# Tuning a minibinder against the kinase meng-po-like 4

The target is serine/threonine-protein kinase meng-po-like 4 from the crustacean group Pleocyemata, possibly just one domain of the full protein.

Target sequence: MKPFETYDSYAFAQEFAPISDLSKFVRVGGVGEARAKRAAEQVTQALEFMHKEDLVHRDVCIDNIFVFNREVTRFKLGDFGSTQRVGAFVKNQNVQSPWAPPEVSLTVYNEGYHVHTAQDAWQLGILIYVCLTGSYPWSSADITDQHYNSWVAWLKRKTAKLPPHFKCFTPRLLRLLRRLLQPKPDKRSGVREVYKYLSDPWLIKGAEDFGISSDSSSSESLSQESLVTRIEKKLAKLLHP

The starting minibinder, 68 residues long: PVSEKRMRDAAETMLEGFSGDNMDEQVIQLVRVLKGYMPREKIEEIIRDYFEEIGQPERAERILEKAR

Predicted complex (target, then binder):
Amino acid sequence: MKPFETYDSYAFAQEFAPISDLSKFVRVGGVGEARAKRAAEQVTQALEFMHKEDLVHRDVCIDNIFVFNREVTRFKLGDFGSTQRVGAFVKNQNVQSPWAPPEVSLTVYNEGYHVHTAQDAWQLGILIYVCLTGSYPWSSADITDQHYNSWVAWLKRKTAKLPPHFKCFTPRLLRLLRRLLQPKPDKRSGVREVYKYLSDPWLIKGAEDFGISSDSSSSESLSQESLVTRIEKKLAKLLHP
Amino acid sequence: PVSEKRMRDAAETMLEGFSGDNMDEQVIQLVRVLKGYMPREKIEEIIRDYFEEIGQPERAERILEKAR
Repeated sequence: MKPFETYDSYAFAQEFAPISDLSKFVRVGGVGEARAKRAAEQVTQALEFMHKEDLVHRDVCIDNIFVFNREVTRFKLGDFGSTQRVGAFVKNQNVQSPWAPPEVSLTVYNEGYHVHTAQDAWQLGILIYVCLTGSYPWSSADITDQHYNSWVAWLKRKTAKLPPHFKCFTPRLLRLLRRLLQPKPDKRSGVREVYKYLSDPWLIKGAEDFGISSDSSSSESLSQESLVTRIEKKLAKLLHP
Repeated sequence: PVSEKRMRDAAETMLEGFSGDNMDEQVIQLVRVLKGYMPREKIEEIIRDYFEEIGQPERAERILEKAR
């Protein structure tokens, strides 16, 4: 067997096989906004196709997103071992993962739930978060997790302050995440929601770029006309960038 | 000229960015500013949709009444 023939087989395998899964590329601070958007788009396309066929992946996470180029811009969703039909009943067999939605995390051991595409929409929201930050937003989507609780409190506007681990995101990305990371599956948007946000900035380049909230610059005692002026300026900036 | 979609996206972006103890006042002023850009019916739709999504539809009605 010639070394060149072995080398050719190696080159062919790299062209049709993944280099690795996405977990090998996610670092502190994530993979960067551009790559996060490409991963989100390509995974959404796969999930949209599956959902049109009444299939639910059920295990969307960085370990199951495979990378097919060195630039980390070509991705495929894999590992269909958990895939089920919409409406199938599945038993909870001790699944405790940070990307599990609350309807799965809260299912009592040896009981079950009916499979819904909303599970994949939740996990897509977690995937986006991890790609942008390098960390999971919580350990478990249940009421005993302080980070998850702070997110739920914000969604219900029971607190005026955005949880700190979401402060790096633009209002557009926060809207997407609110719709995907909705605790109630019947209130959760479908995966196609991602397409509406791909052209928007996702990460804040500095707190002052959206300084209508907590900005402590001059004019601390603002009049109503001053608030109106700030709103007019921000709206004009959004309409005419 | 700015499309209806861009106008709606901008309004929604403003809404998502509001926070703090005076959030309702910020929304009221946004409604008043938006009157220069779109019909009242479209403004009401945007505000109602937002607060419905966060489970507070009555809050939208209070804001819209105060912003008349």

The target's site includes an arginine-rich helix (R172, R175, R178, R179) and a helix with a greasy face (L227, I231, L235, L238, L239). Nearby lie a short strand around I212 and a loop carrying R157.

All structures and outcomes here are computational predictions, judged at the interface, rather than measurements. Each design is compared with the working design, the best so far.

## E16→K and E25→R

Binder E16, in the first helix, rests against target P171, L174 and R175 and forms a salt bridge with R178. E25, in the second helix, grazes L227.

The pair is predicted to diminish binding, so the starting design stays. No reliable pose emerges. Lysine facing arginines is a plausible problem, though either substitution could contribute.

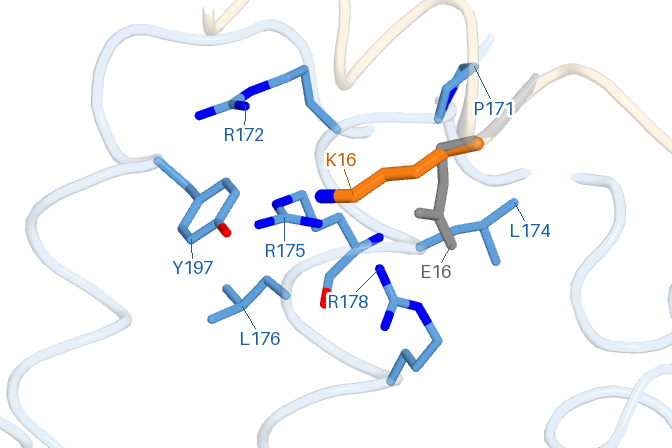
E16→K overlaid on the earlier pose near R175 and R178, with the old side chain gray, the new one orange and target residues blue. Throughout, dashed lines are the polar contacts of just the one model drawn; some don't hold up in repeat predictions, and the text doesn't count them.

## F18→Y and Q26→Y

Binder F18, on a short strand, lies against target I212 and I231. Q26, in the second helix, touches L227.

Predicted affinity rises sharply, and this becomes the working design. Y26 reaches both L227 and I231, while Y18 makes a backbone hydrogen bond to R157. Binder L15, M23 and Y50 also gain contacts with R157. Better coverage of the greasy helix and loop probably helps, but neither tyrosine can take sole credit.

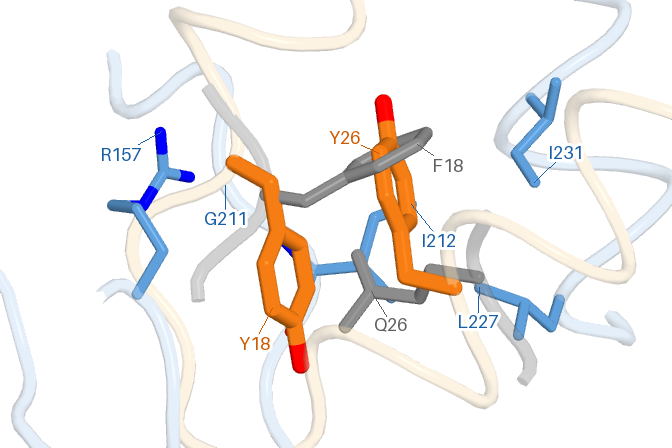
F18→Y and Q26→Y with target R157, I212, L227 and I231.

## Y26→N

Binder Y26 currently covers target L227 and I231.

With asparagine, the design ranks far lower, and tyrosine stays. N26 only brushes those residues, and binder M14 and L30 lose contacts along the same target helix. A short polar side chain seems unable to cover this hydrophobic surface.

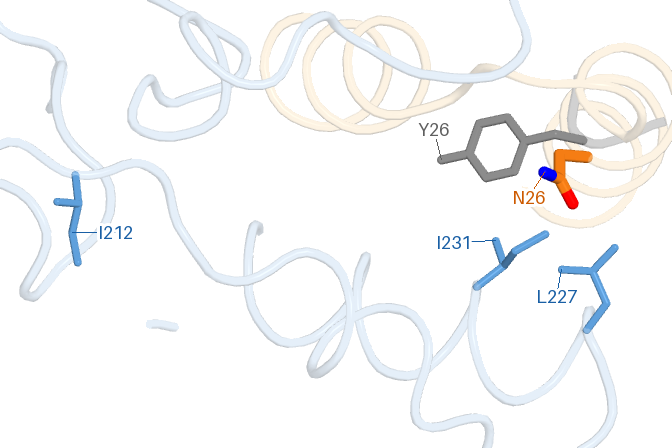
Y26→N beside target I212, L227 and I231.

## Y18→K

Binder Y18 contributes a backbone hydrogen bond to target R157.

Lysine is predicted to bind much worse and is dropped. The model cannot place this binder with confidence. Lysine still has a backbone, so the likelier causes are the missing ring or a positive charge near R157.

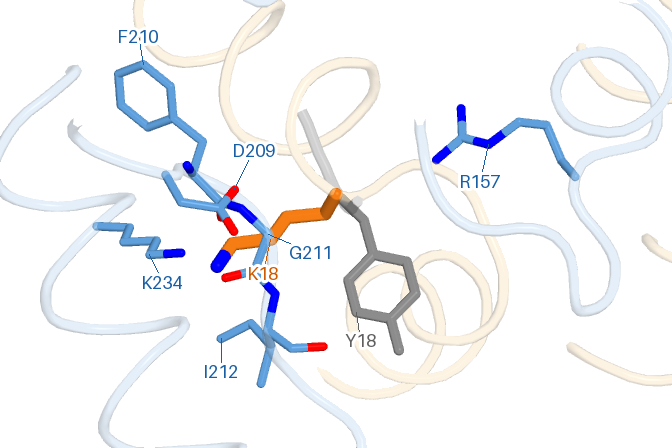
Y18→K overlaid on the earlier pose near target R157 and I212.

## Y26→Q and E53→Y

Binder Y26, against target L227 and I231, returns to glutamine. E53, in the third helix, forms salt bridges with R178 and R179.

This design ranks far lower, and neither substitution is kept. Its pose is uncertain. It gives up a hydrophobic ring and a complementary charge together, and either loss could matter.

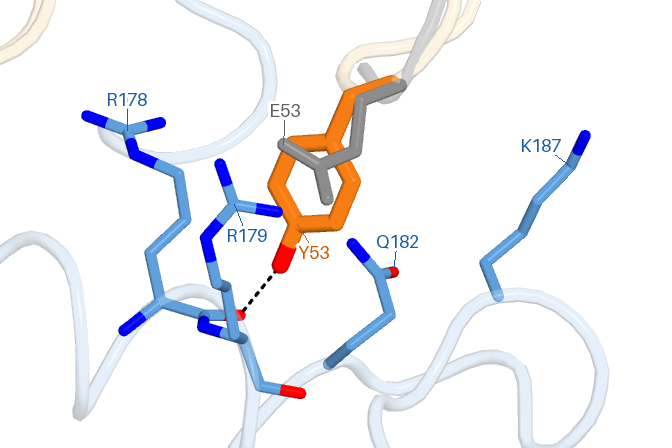
E53→Y near target R178 and R179.

## E12→K

Binder E12, in the first helix, lies along target R175 and forms a salt bridge with it.

Predicted affinity falls steeply, so glutamate remains. There is no dependable pose to inspect, but reversing the charge presumably turns attraction to the arginine-rich helix into repulsion.

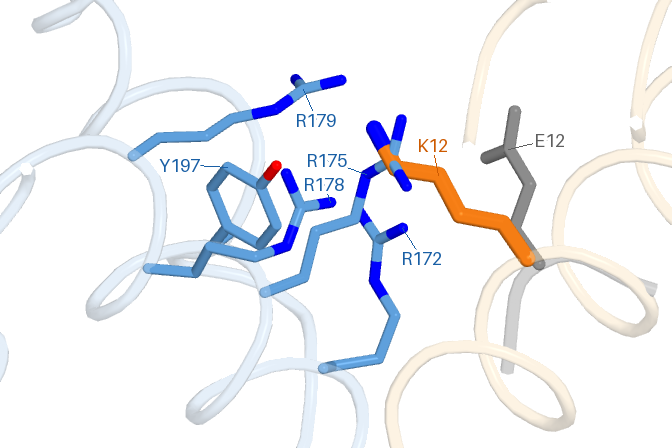
E12→K overlaid on the earlier pose near target R172 and R175.

## G17→L and E25→Q

Binder G17, in a loop, makes glancing contact with target P171 and F210. E25 just reaches L227.

The combination is predicted to bind far worse and is set aside. L17 nestles against P171, F210 and G211, and both it and binder S19 form backbone hydrogen bonds with I212. Q25 has no lasting contact. However, binder Y18 and M23 let go of R157, and E16 of L174. Leucine may reshape the loop, trading useful contacts for new ones.

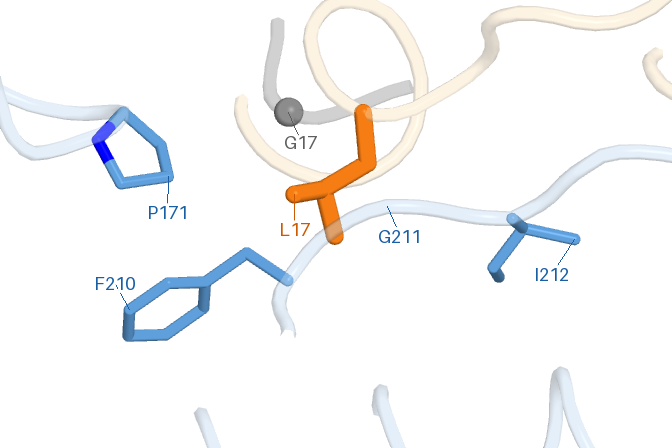
G17→L beside target P171, F210, G211 and I212.

## A10→T and T13→L

Both positions are in the binder's first helix. A10 sits against target L238 and L239, and T13 against P171 and L238.

Together they are predicted to diminish binding greatly, and both are discarded. No clear pose results. Each adds bulk where the helices meet, so crowding is a possible cause.

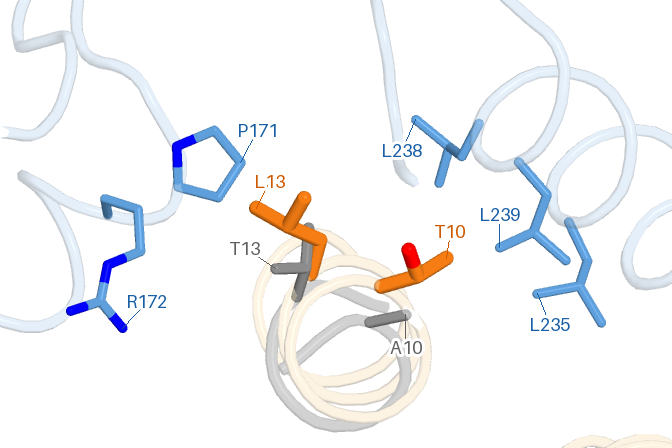
A10→T and T13→L near target P171, L238 and L239.

## E16→Q

In the working design, binder E16 forms salt bridges with target R175 and R178 and touches P171 and L174.

Glutamine ranks far lower, leaving E16 in place. The prediction settles on no convincing pose. Because glutamine nearly matches glutamate in shape, the negative charge itself appears important.

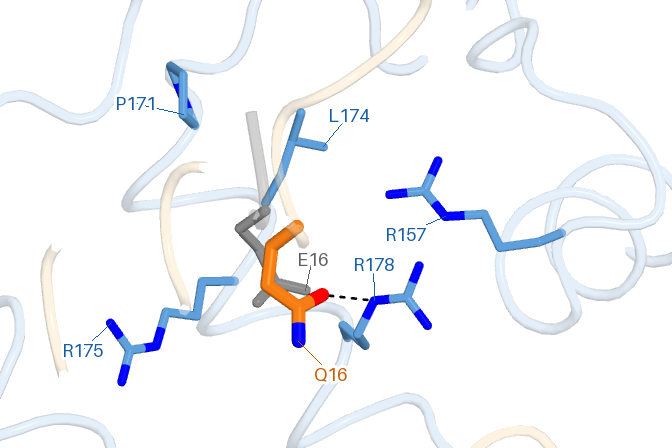
E16→Q near target P171, L174, R175 and R178.

## E53→F

Binder E53 pairs its charge with target R178 and R179.

Predicted affinity falls, and the working design is unchanged. F53 lies against both arginines, while binder Y50 and I54 gain contacts with R178. An aromatic ring can stack on arginine, but here that apparently does not repay the lost salt bridges.

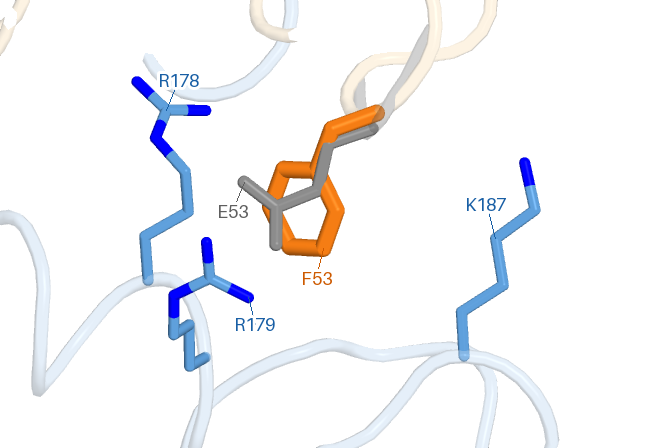
E53→F beside target R178 and R179.

## D9→G and T13→V

In the binder's first helix, D9 skims target R172, and T13 contacts P171 and L238.

The result ranks much lower and is not retained. V13 keeps threonine's partners, while G9 has no consistent contact. Elsewhere, the salt bridge from binder E12 to R175 disappears. Glycine may loosen the helix, though the lost negative charge or threonine hydroxyl could also matter.

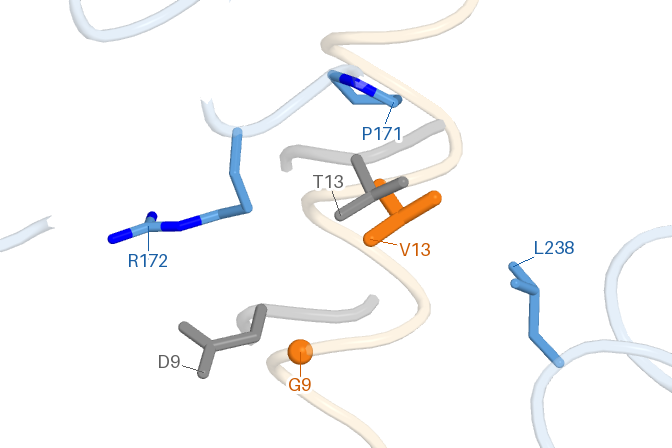
D9→G and T13→V near target P171, R172 and L238.

## Q29→I

Binder Q29, in the second helix, leans on target L227 and V228.

Isoleucine is predicted to boost binding and joins the working design. I29 keeps both neighbors and adds Q224 and I231, while binder D21 gains contact with S216. A branched hydrocarbon likely suits this greasy face better than a polar amide.

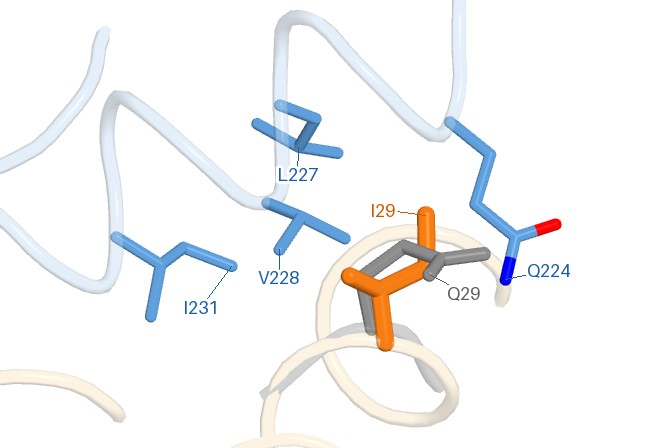
Q29→I against target Q224, L227, V228 and I231.

## E16→R and E53→A

Binder E16 forms salt bridges with target R175 and R178, and E53 with R178 and R179.

Predicted affinity drops sharply, so both glutamates stay. The binder has no well-defined pose. Removing two acids and adding a positive charge probably spoils the match with the arginine-rich helix.

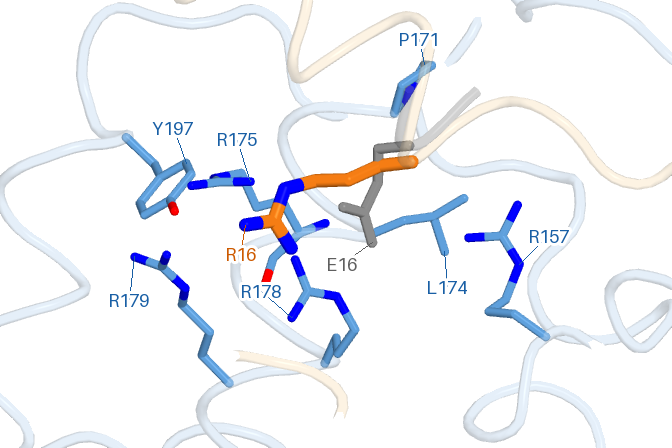
E16→R overlaid on the earlier pose near target R175, R178 and R179.

## Y18→E

Binder Y18 now rests on target I212 and hydrogen-bonds to S214, alongside its backbone bond to R157.

Glutamate is predicted to bind far worse, and tyrosine is retained. E18 instead contacts K161 and L162 and forms a salt bridge with K167. Binder D21 loses T159 and S216, and Y26 loses I212. With both charges faring poorly at position 18, the ring may be what holds this segment in place.

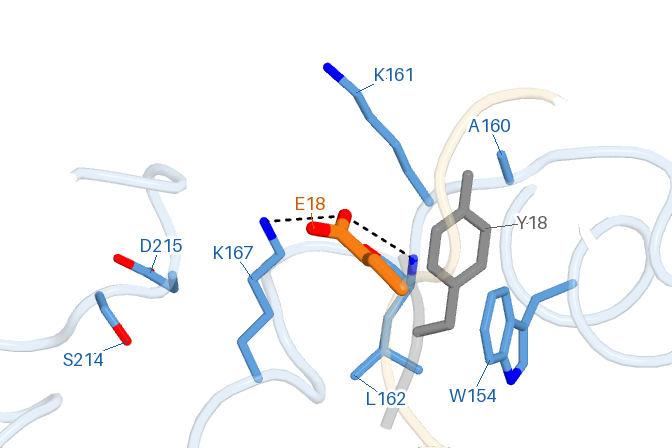
Y18→E near target K161, L162 and K167.

## D9→Q and R59→K

Binder D9 lightly touches target R172. R59, in the fourth helix, hydrogen-bonds to the backbone of K156 and R157.

This pair ranks far lower and goes no further. Its placement is unresolved. Lysine keeps the charge but lacks arginine's forked hydrogen-bonding group, while glutamine removes an acid near R172. Either could be responsible.

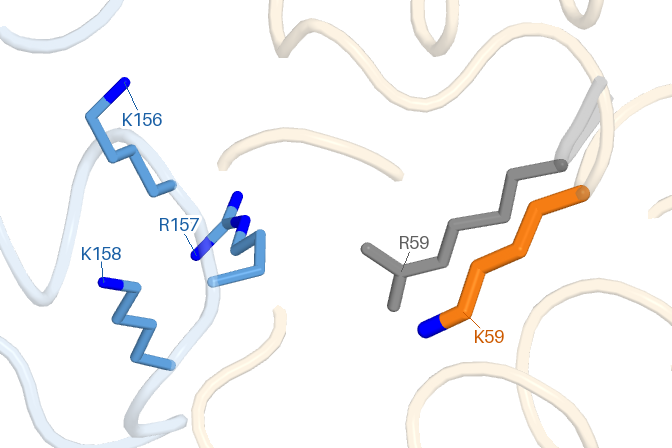
R59→K beside target K156, R157 and K158.

## A10→P and E25→D

Binder A10 fits against target L238 and L239. E25 has no persistent target contact.

Predicted affinity falls a long way, and neither substitution carries forward. No trustworthy pose is found. Proline is the likelier cause, since it disrupts helical hydrogen bonding, but it is not tested alone.

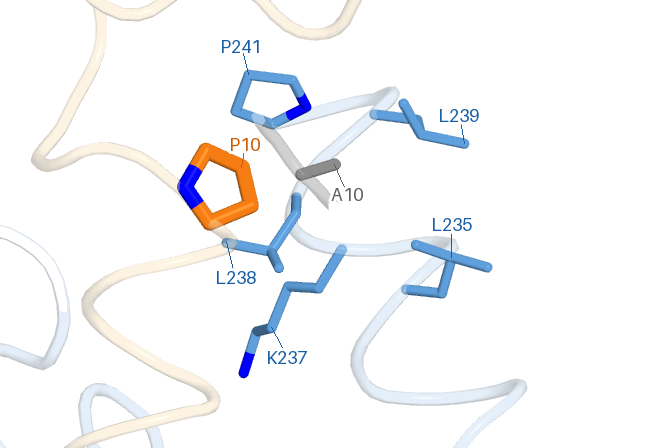
A10→P overlaid on the earlier pose near target L235, L238 and L239.

## L30→F and I54→Y

Binder L30, in the second helix, touches target I231. I54, in the third, touches R157.

The aromatic pair is predicted to bind much worse, so the working design stands. F30 still meets I231, and Y54 adds L155 and a hydrogen bond to R178. Meanwhile, binder E12 loses its salt bridge to R172, E16 its contact with L174, and Y18 its bond to R157. The larger rings may nudge the binder out of position.

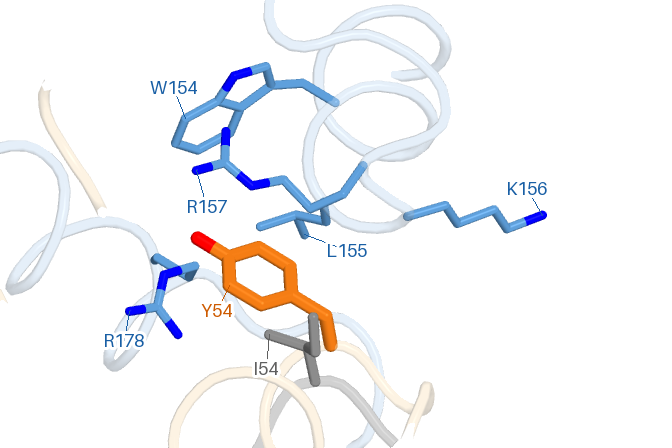
I54→Y near target L155, R157 and R178.

## The best design and what the target wants

The best design carries F18→Y, Q26→Y and Q29→I. It ranks far above the start, with a confidently predicted interface.

Its sequence: PVSEKRMRDAAETMLEGYSGDNMDEYVIILVRVLKGYMPREKIEEIIRDYFEEIGQPERAERILEKAR

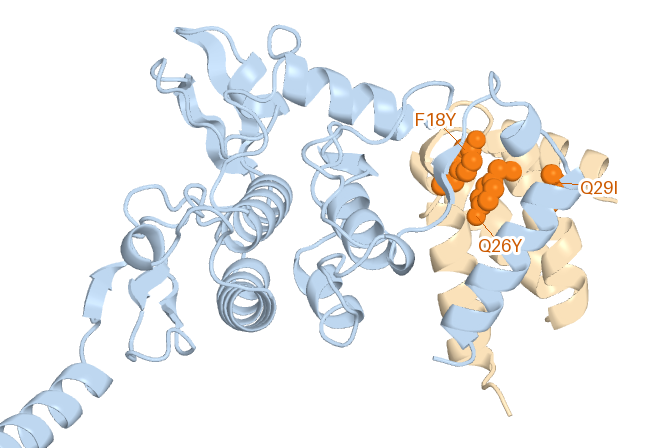
The final complex, with the target pale blue, the binder pale orange and substituted side chains as orange spheres.

The predictions favor acids facing the target's arginine-rich helix: glutamates at binder positions 12, 16 and 53. Along the greasy helix, they favor hydrophobic coverage, with tyrosine at 26 and isoleucine at 29. Binder M14, L30, V33 and Y37 extend that surface.

Between these regions, the predictions favor tyrosine at binder position 18 over either charge tested. The neighboring G17 and S19 form backbone hydrogen bonds with the target's strand, while Y50, I54 and R59 engage its R157 loop.

Substitutions to avoid include removing or reversing those acids and putting a small polar residue at 26. Evidence from paired substitutions is less certain, but it suggests keeping positions 10 and 13 small, sparing the first helix glycine and proline, and being wary of bulk at 17, 30 and 54. Extra contacts at one position can accompany a lower rank when others are lost across the interface.